# How an antibody Fv meets a helix-turn-helix regulator

The starting design was an antibody Fv sitting across a helix-turn-helix transcriptional regulator from an Actinomycetes bacterium. Its heavy chain lay mostly against helices, while its light chain reached the neighbouring strands. All structures and binding effects here were computed, and none were measured.

Target: MVQYSTTVDRAFAALADPTRRAVLERLGSGSATISELAEPFGMSLTGMKKHIRLLEEARLVTTEKVGRVRRCMLAPYAFKGISTWLQRLDRFAHVVEQTKGDR

Starting design: VH: EVQLQQSGTVLARPGASVKMSCEASGYVSTRDYVHWLKKRPGQGLEWIGTILMLNGYASYNQRFKGKAKLTAVTSTSTAYMELSSLTNEDSAVYYCTRFTFSVFTFTESVYWGQGTTLTVSS VL: DIQMTQTTSSLSASLGDRVTISCRASQDIRNNLTWYQQKPDGTVKLLIYYASNLASGVPSRFSGSGSGTDYSLTISNLEQEDVANYFCQQGFRKPYTFGGGTKLEIK

This is the structural model for those sequences.
């Protein structure tokens, strides 16, 4: 419970920001440096590093240092935990709707 | 479900310019990216460049700088590519693609347009 | 540019077979390899990302392996619906580059 809850909480927090969602969609096409991710948004490297740290903590992104730069990529199995949690929320919401109709 | 609809076949003369489109239907983020690819017969796909739909920020494969210009109209979810100074080498099928993450199912998908055929001949 | 090579351009196999499709990069791409399936009607699906991660909704009979410069896509228990063109893409460094594809047919 603790491990799963912590990971899911971080994933939802990470996905609440539209820029972080755009980063994930960009990384679907290939890895990118932090500067390549920051430049389209006019964002500082420090600002993008903060976003990447949140995505990495949520296990949605991994980074690797290649030479002097850090490359970002989608993490292995990035969406599996969140997808499983969403399926449980969907089942819960369905049950609530059934009981709400009885009141 | 996301669908990418590309504009129709183009016949052009050398030296001309052509502008082709890629329109998304279904749920798409205004902050996602569209990639453009070139496919010539008997050759592999070539990556042309990428555009951020939100603000039109584009980055290019160096080989296509000056040849291709990417633009976007966010309100219609449409990306455009203009090819200039056409030569026989530009005859190809051009694809647009999106990698999409669904916030409803938390799953990833890739979507490709059906392709736009460009033929450059005198 | 990183060259991606699929030396087998077409492959013929029987239903139920296990087939392996190879993709080689001209330099280390650090597992930044994606496999796509293009069906005969032209639709393209994501199969594998980051060399071995099965994409959502893809049957478990598909698997990816490899590292460095050498990568493989394996299809176990080949089914009729697996008739398609399979191509790889490196996403390690721009420009992103693609393999030439391997067309899989059922004999």
């Amino acid at each position: 419970m603790v491990q799963y809850s912590t990971t899911v909480d971080r994933a939802f927090a990470a996905l609440a920001d539209p820029t972080r969602r755009a980063v994930l969609e960009r990384l679907g096409s290939g890895s990118a440096t932090i500067s390549e991710l920051a430049e389209p948004f006019g964002m500082s490297l420090t600002g993008m590093k903060k976003h990447i740290r949140l995505l990495e903590e949520a296990r949605l992104v991994t980074t690797e240092k290649v030479g002097r730069v850090r490359r970002c990529m989608l993490a292995p199995y990035a969406f599996k935990g969140i997808s499983t949690w969403l399926q449980r929320l969907d089942r819960f919401a369905h049950v609530v709707e059934q009981t709400k109709g009885d009141r | 479900e996301v669908q990418l609809q590309q504009s129709g076949t183009v016949l052009a003369r050398p030296g001309a310019s052509v502008k082709m489109s890629c329109e998304a239907s279904g749920y798409v983020s205004t902050r996602d990216y569209v990639h453009w690819l070139k496919k010539r017969p008997g050759q592999g796909l070539e990556w042309i460049g990428t555009i951020l739909m939100l603000n039109g920020y584009a980055s290019y494969n160096q080989r296509f700088k000056g040849k291709a210009k990417l633009t976007a109209v966010t309100s219609t979810s449409t990306a455009y590519m203009e090819l200039s100074s056409l030569t026989n080498e530009d005859s190809a099928v051009y694809y647009c693609t999106r990698f999409t993450f669904s916030v409803f199912t938390f799953t990833e998908s890739v979507y490709w347009g059906q392709g736009t055929t460009l033929t450059v001949s005198s | 540019d990183i060259q991606m090579t699929q030396t087998t351009s077409s492959l013929s196999a029987s239903l139920g077979d296990r087939v392996t499709i190879s993709c080689r990069a001209s330099q280390d791409i650090r597992n930044n390899l994606t496999w796509y399936q293009q069906k005969p009607d032209g639709t393209v699906k994501l199969l594998i990302y980051y060399a071995s991660n099965l994409a959502s909704g893809v049957p478990s009979r598909f698997s990816g392996s490899g590292s460095g410069t050498d990568y493989s896509l394996t299809i176990s228990n080949l089914e009729q619906e697996d008739v398609a063109n399979y191509f790889c893409q490196q996403g390690f460094r721009k420009p992103y580059t693609f393999g030439g594809g391997t067309k899989l047919e059922i004999k």

Numbering is sequential along each chain. Binder residues are marked heavy or light, and unmarked residues belong to the target.

Heavy CDR3 covered a hydrophobic patch including L15, F79 and I82, and heavy CDR2 sat over E39, P40 and F41. Light CDR3 hydrogen-bonded to R26, S31 and R71, while light R30 formed a salt bridge with E64.

## Heavy-chain packing and the light-chain flank

The first mutant changed F to L at heavy position 101 and N to M at light position 32. Heavy F101 had touched L15, E25 and F79, while light N32 grazed S31 and M73. The prediction: a worse binder. No reliable pose emerged, so contacts could not explain the loss.

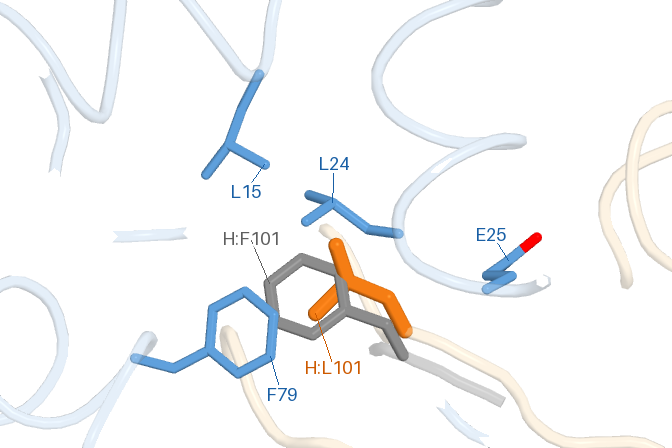
F to L at heavy position 101, with the old side chain gray, the new one orange, and target L15, L24, E25 and F79 blue. Throughout, dashed lines are the polar contacts of just the one model drawn; the discussion ignores those that don't recur across predictions.

Next came L to Q at heavy position 52, which rested on P40 and F41, and N to G at light position 53, which rested on P76. Introduced into the binder, these compromised predicted affinity. The pose was uncertain, though either a polar glutamine or a missing side chain could have cost packing.

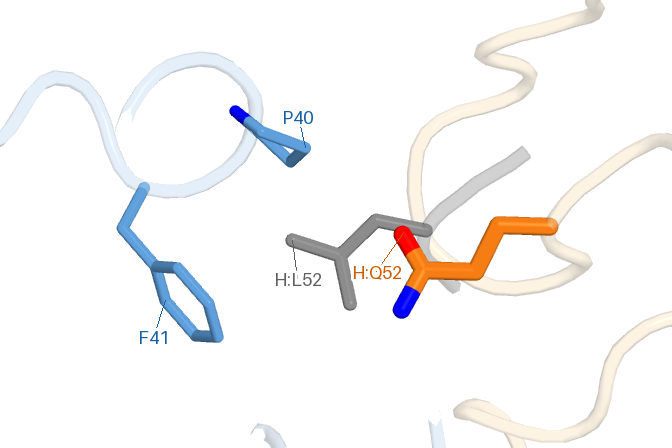
L to Q at heavy position 52, beside target P40 and F41.

F to L at heavy position 99 replaced a ring touching E25, G28 and L74. It came with N to E at light position 31, which had no lasting contact. Basically, the pair pushed predicted binding nowhere, and the starting design stayed. Heavy L99 settled against S29, suggesting that the ring was dispensable.

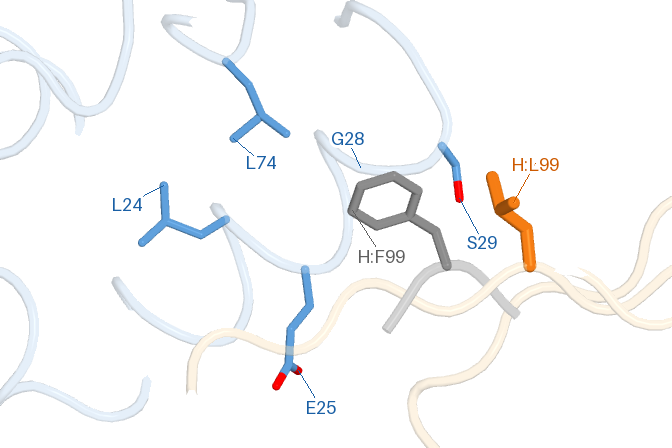
F to L at heavy position 99, among target E25, G28, S29 and L74.

Another mutant combined N to L at light position 32 with S to D at light position 52. The asparagine had only brushed S31 and M73, and the serine Y77. In this mutant, predicted recognition of the target was better, making it the best design so far. Light L32 packed against M73, light D52 hydrogen-bonded to Y77, and light N53 also reached Y77. Both marginal positions had gained suitable partners, so either mutation could have helped.

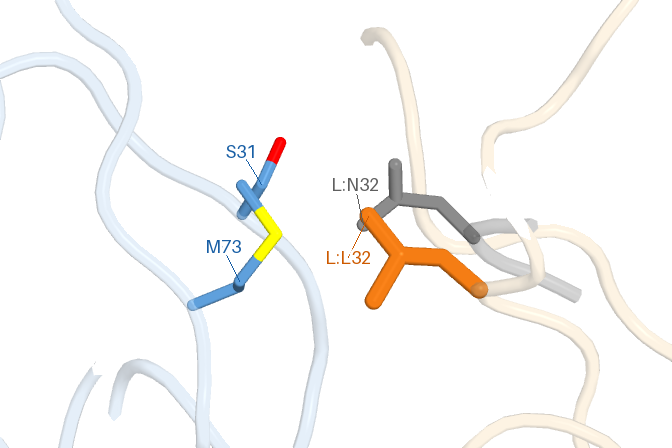
N to L at light position 32, beside target S31 and M73.

## Around the target's P18, E39 and L74

On that background came R to K at heavy position 31, which lay against P18, and D to T at light position 52, which bonded to Y77. After these mutations, the binder was expected to bind more loosely. The lysine only skimmed the helix, and the threonine made no stable contact. Light N53 also lost its backbone bond to Y77, so a weaker hold there may have contributed.

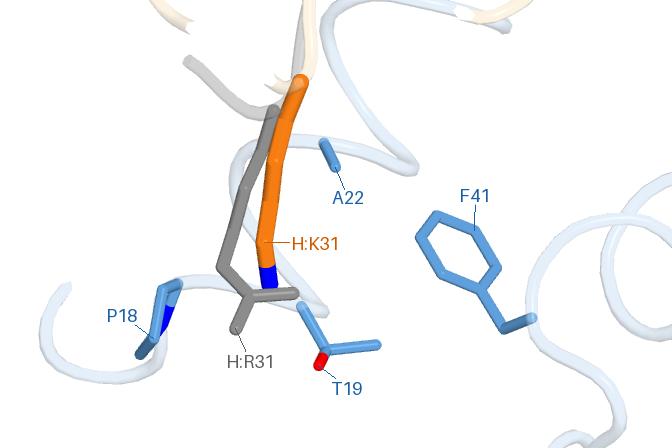
R to K at heavy position 31, near target P18, T19 and A22.

Y to S at heavy position 57 was paired with F to L at light position 92. The tyrosine had hydrogen-bonded to E39 and covered E39 and P40; the phenylalanine touched V66 while its backbone bonded to S31 and R71. The computed result: a much worse binder. Shrinking both aromatics plausibly cost contact area, but there was no dependable pose to check.

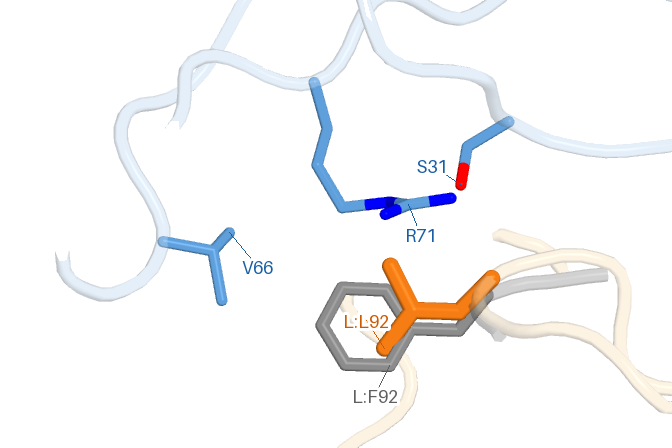
F to L at light position 92, overlaid on the earlier pose with target S31, V66 and R71.

Then came F to T at heavy position 101, still against L15, E25 and F79, and Y to F at light position 50, against L74, A75 and P76. Introduced together, they roughly conserved predicted affinity and were not kept. Heavy T101 touched E25 and G28, and light F50 retained L74. Heavy V103 picked up L15 and L24, perhaps compensating for the lost ring.

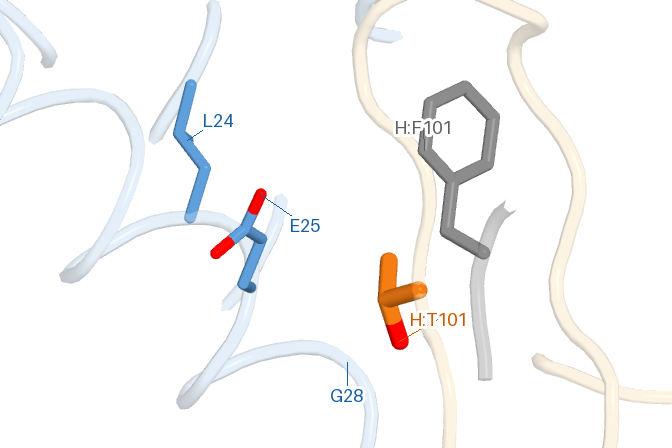
F to T at heavy position 101, with the old binder overlaid on the new pose near target L24, E25 and G28.

Y to R at heavy position 57 replaced the partner of E39 and P40, while R to G at light position 30 replaced the salt-bridge partner of E64. Basically, these pushed predicted binding sharply downward. No trustworthy pose was found. Arginine might seem a match for E39, but any attraction apparently could not offset losing the ring, the salt bridge, or both.

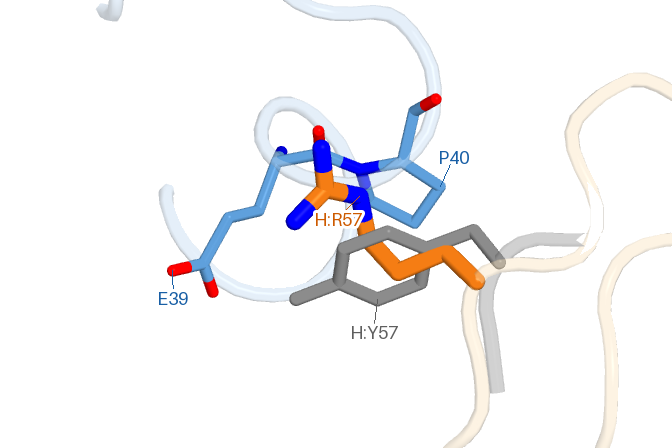
Y to R at heavy position 57, overlaid on the earlier pose with target E39 and P40.

## The target's F79 patch and S29 helix end

The next mutant changed E to M at heavy position 108, which lay on F79, and N to T at light position 53, which touched P76 and bonded to the Y77 backbone. Here, modelled recognition was better, and both mutations joined the best design so far. The new side chains explained little: heavy M108 only grazed G28, and light T53 grazed F79. Elsewhere, heavy R31 gained a salt bridge with E25, and heavy D32 no longer crowded that like charge. The benefit may have come from this rearrangement, or from removing a charge beside F79.

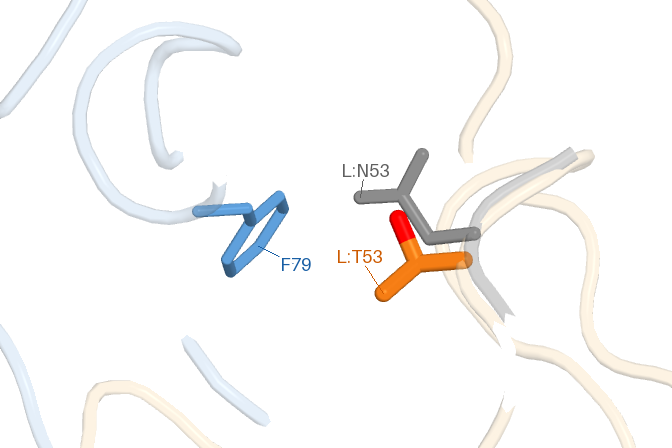
N to T at light position 53, with the old binder overlaid on the new pose beside target F79.

Y to V at heavy position 33 and F to S at heavy position 99 replaced rings lying on R26 and S29, respectively. Afterward, the binder was predicted to hold more loosely. Both smaller side chains scarcely reached their partners, which probably left this helix end underpacked.

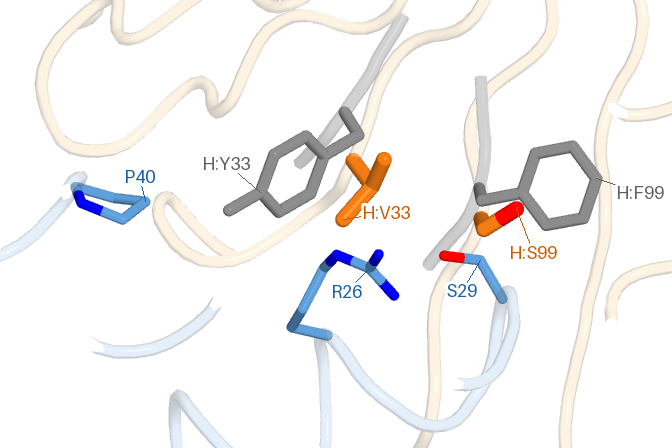
Y to V at heavy position 33 and F to S at heavy position 99, near target R26, S29 and P40.

N to D at heavy position 55 accompanied F to M at heavy position 106. The asparagine had bonded to the P40 backbone, and the phenylalanine sat among L15, L60, A78, I82 and L86. The prediction: a far worse binder. Heavy D55 lost the bond, as expected for a side chain unable to donate to a carbonyl, and heavy M106 kept only A78 and I82. Either loss could have mattered.

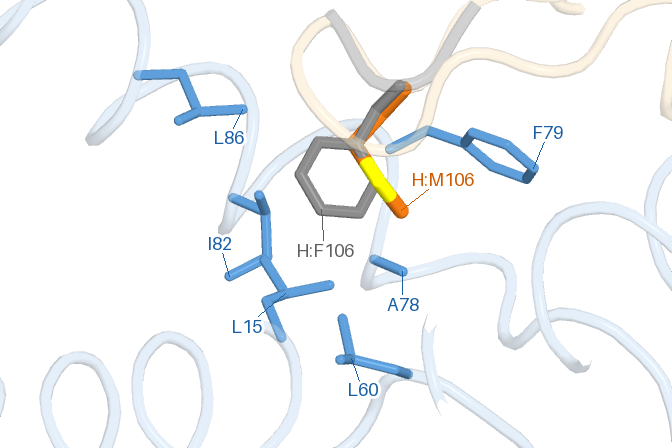
F to M at heavy position 106, among target L15, L60, A78, I82 and L86.

## Light CDR3 and the hydrophobic contacts

L to M at heavy position 52, which touched F41, came with Y to F at light position 96, which hydrogen-bonded to R26. Once introduced, they reduced computed affinity. Heavy M52 covered P40 and F41, while light F96 lay on G30 with no hydroxyl to offer R26. That missing bond was a plausible cause, although the salt bridge from heavy R31 to E25 also disappeared.

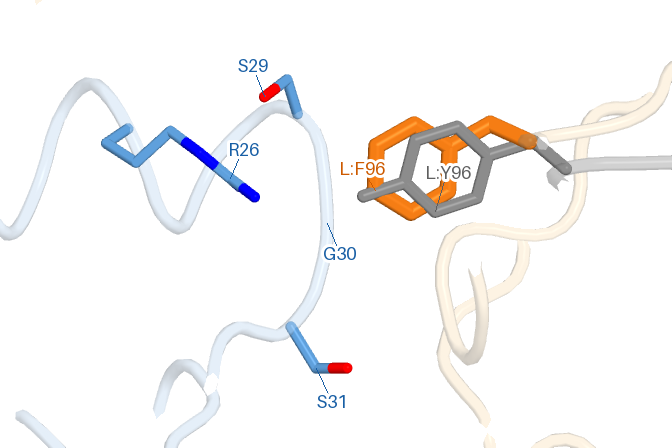
Y to F at light position 96, near target R26, S29, G30 and S31.

F to L at heavy position 106 altered the side chain nestled among L15, L60, A78, I82 and L86, while R to I at light position 93 removed a positive charge touching R71. Basically, the combination pushed modelled binding downward. The pose shifted, heavy L106 reached only I82 and S83, and light I93 hardly met R71. Poorer filling of the patch may have outweighed any relief from repulsion.

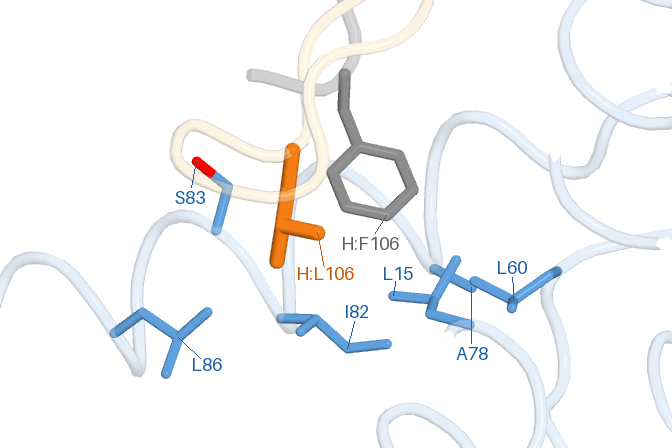
F to L at heavy position 106, among target L15, L60, I82, S83 and L86.

## Heavy CDR3 and the CDR2 loops

F to L at heavy position 99 was tried again, now with T to N at light position 53. The phenylalanine had rested on S29, and the threonine just brushed F79. In this mutant, predicted recognition was better, and it became the best design so far. Heavy L99 fitted against G28 and S29, light N53 lay on F79, and heavy V103 gained L15 and E25. Heavy H35 also recovered its hydrogen bond to S29. Since the earlier mutant carrying heavy L99 was neutral, the gain may have depended on the background or the accompanying mutation.

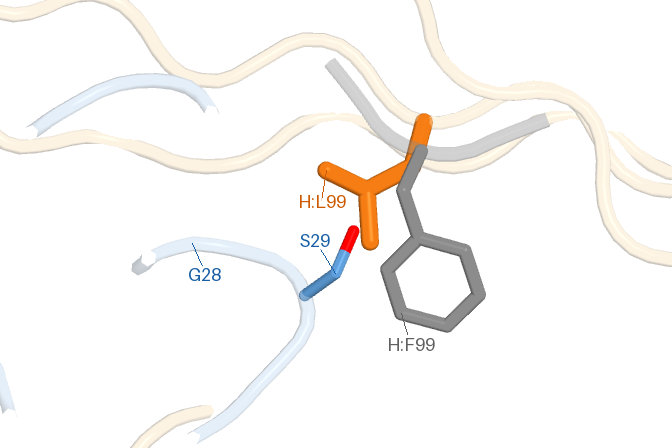
F to L at heavy position 99, beside target G28 and S29.

Y to H at heavy position 57 was combined with Y to E at light position 50. The heavy tyrosine had bonded to E39 and covered P40; the light one bonded to the L74 backbone and covered L74, P76 and F79. After these mutations, the binder was expected to bind far more loosely. Heavy H57 kept its packing but lost the hydrogen bond, and light E50 retained only packing against L74. A carboxylate probably suited that nonpolar surface poorly, though the two effects could not be separated.

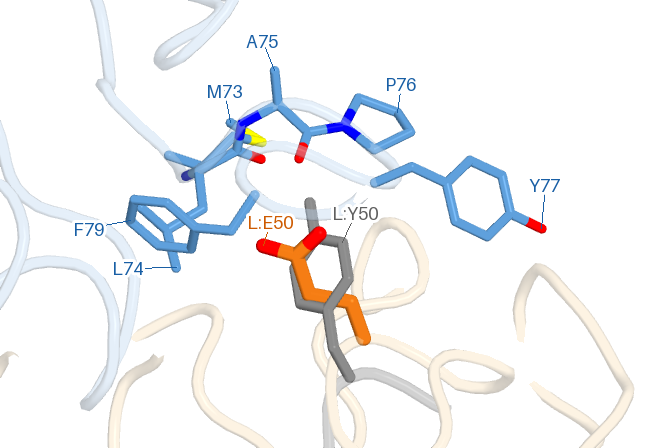
Y to E at light position 50, near target L74, P76 and F79.

## The whole interface

The best design overall carried F to L at heavy position 99, E to M at heavy position 108, N to L at light position 32 and S to D at light position 52. Light position 53 had returned to asparagine. This design was predicted to bind far better than the start, with a confidently modelled interface.

Final design: VH: EVQLQQSGTVLARPGASVKMSCEASGYVSTRDYVHWLKKRPGQGLEWIGTILMLNGYASYNQRFKGKAKLTAVTSTSTAYMELSSLTNEDSAVYYCTRLTFSVFTFTMSVYWGQGTTLTVSS VL: DIQMTQTTSSLSASLGDRVTISCRASQDIRNLLTWYQQKPDGTVKLLIYYADNLASGVPSRFSGSGSGTDYSLTISNLEQEDVANYFCQQGFRKPYTFGGGTKLEIK

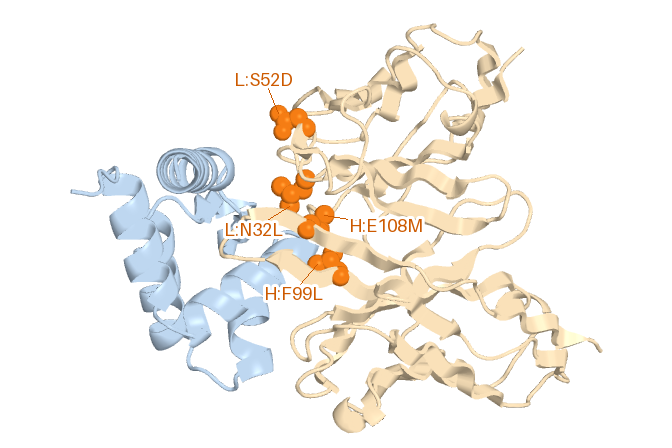
The final complex, with the target pale blue, the binder pale orange and side chains that differ from the start as orange spheres.

Because mutations came in pairs, preferences at single positions remain inferences. The predictions favored phenylalanine at heavy 106 to fill the patch around I82, and tyrosines that both packed and hydrogen-bonded at heavy 57 and light 96. Light 50 appeared to need a ring, with its hydroxyl optional in one background. Leucine suited light 32 against M73 and heavy 99 against G28 and S29, and the best design had an uncharged heavy 108.

Among polar contacts, the predictions favored keeping a donor at heavy 55 for the P40 backbone, and arginines at heavy 31 and light 30 facing E25 and E64. They argued against smaller hydrophobics at heavy 106, trimming heavy 33 and 99 together, and acidic side chains at heavy 55 or light 50.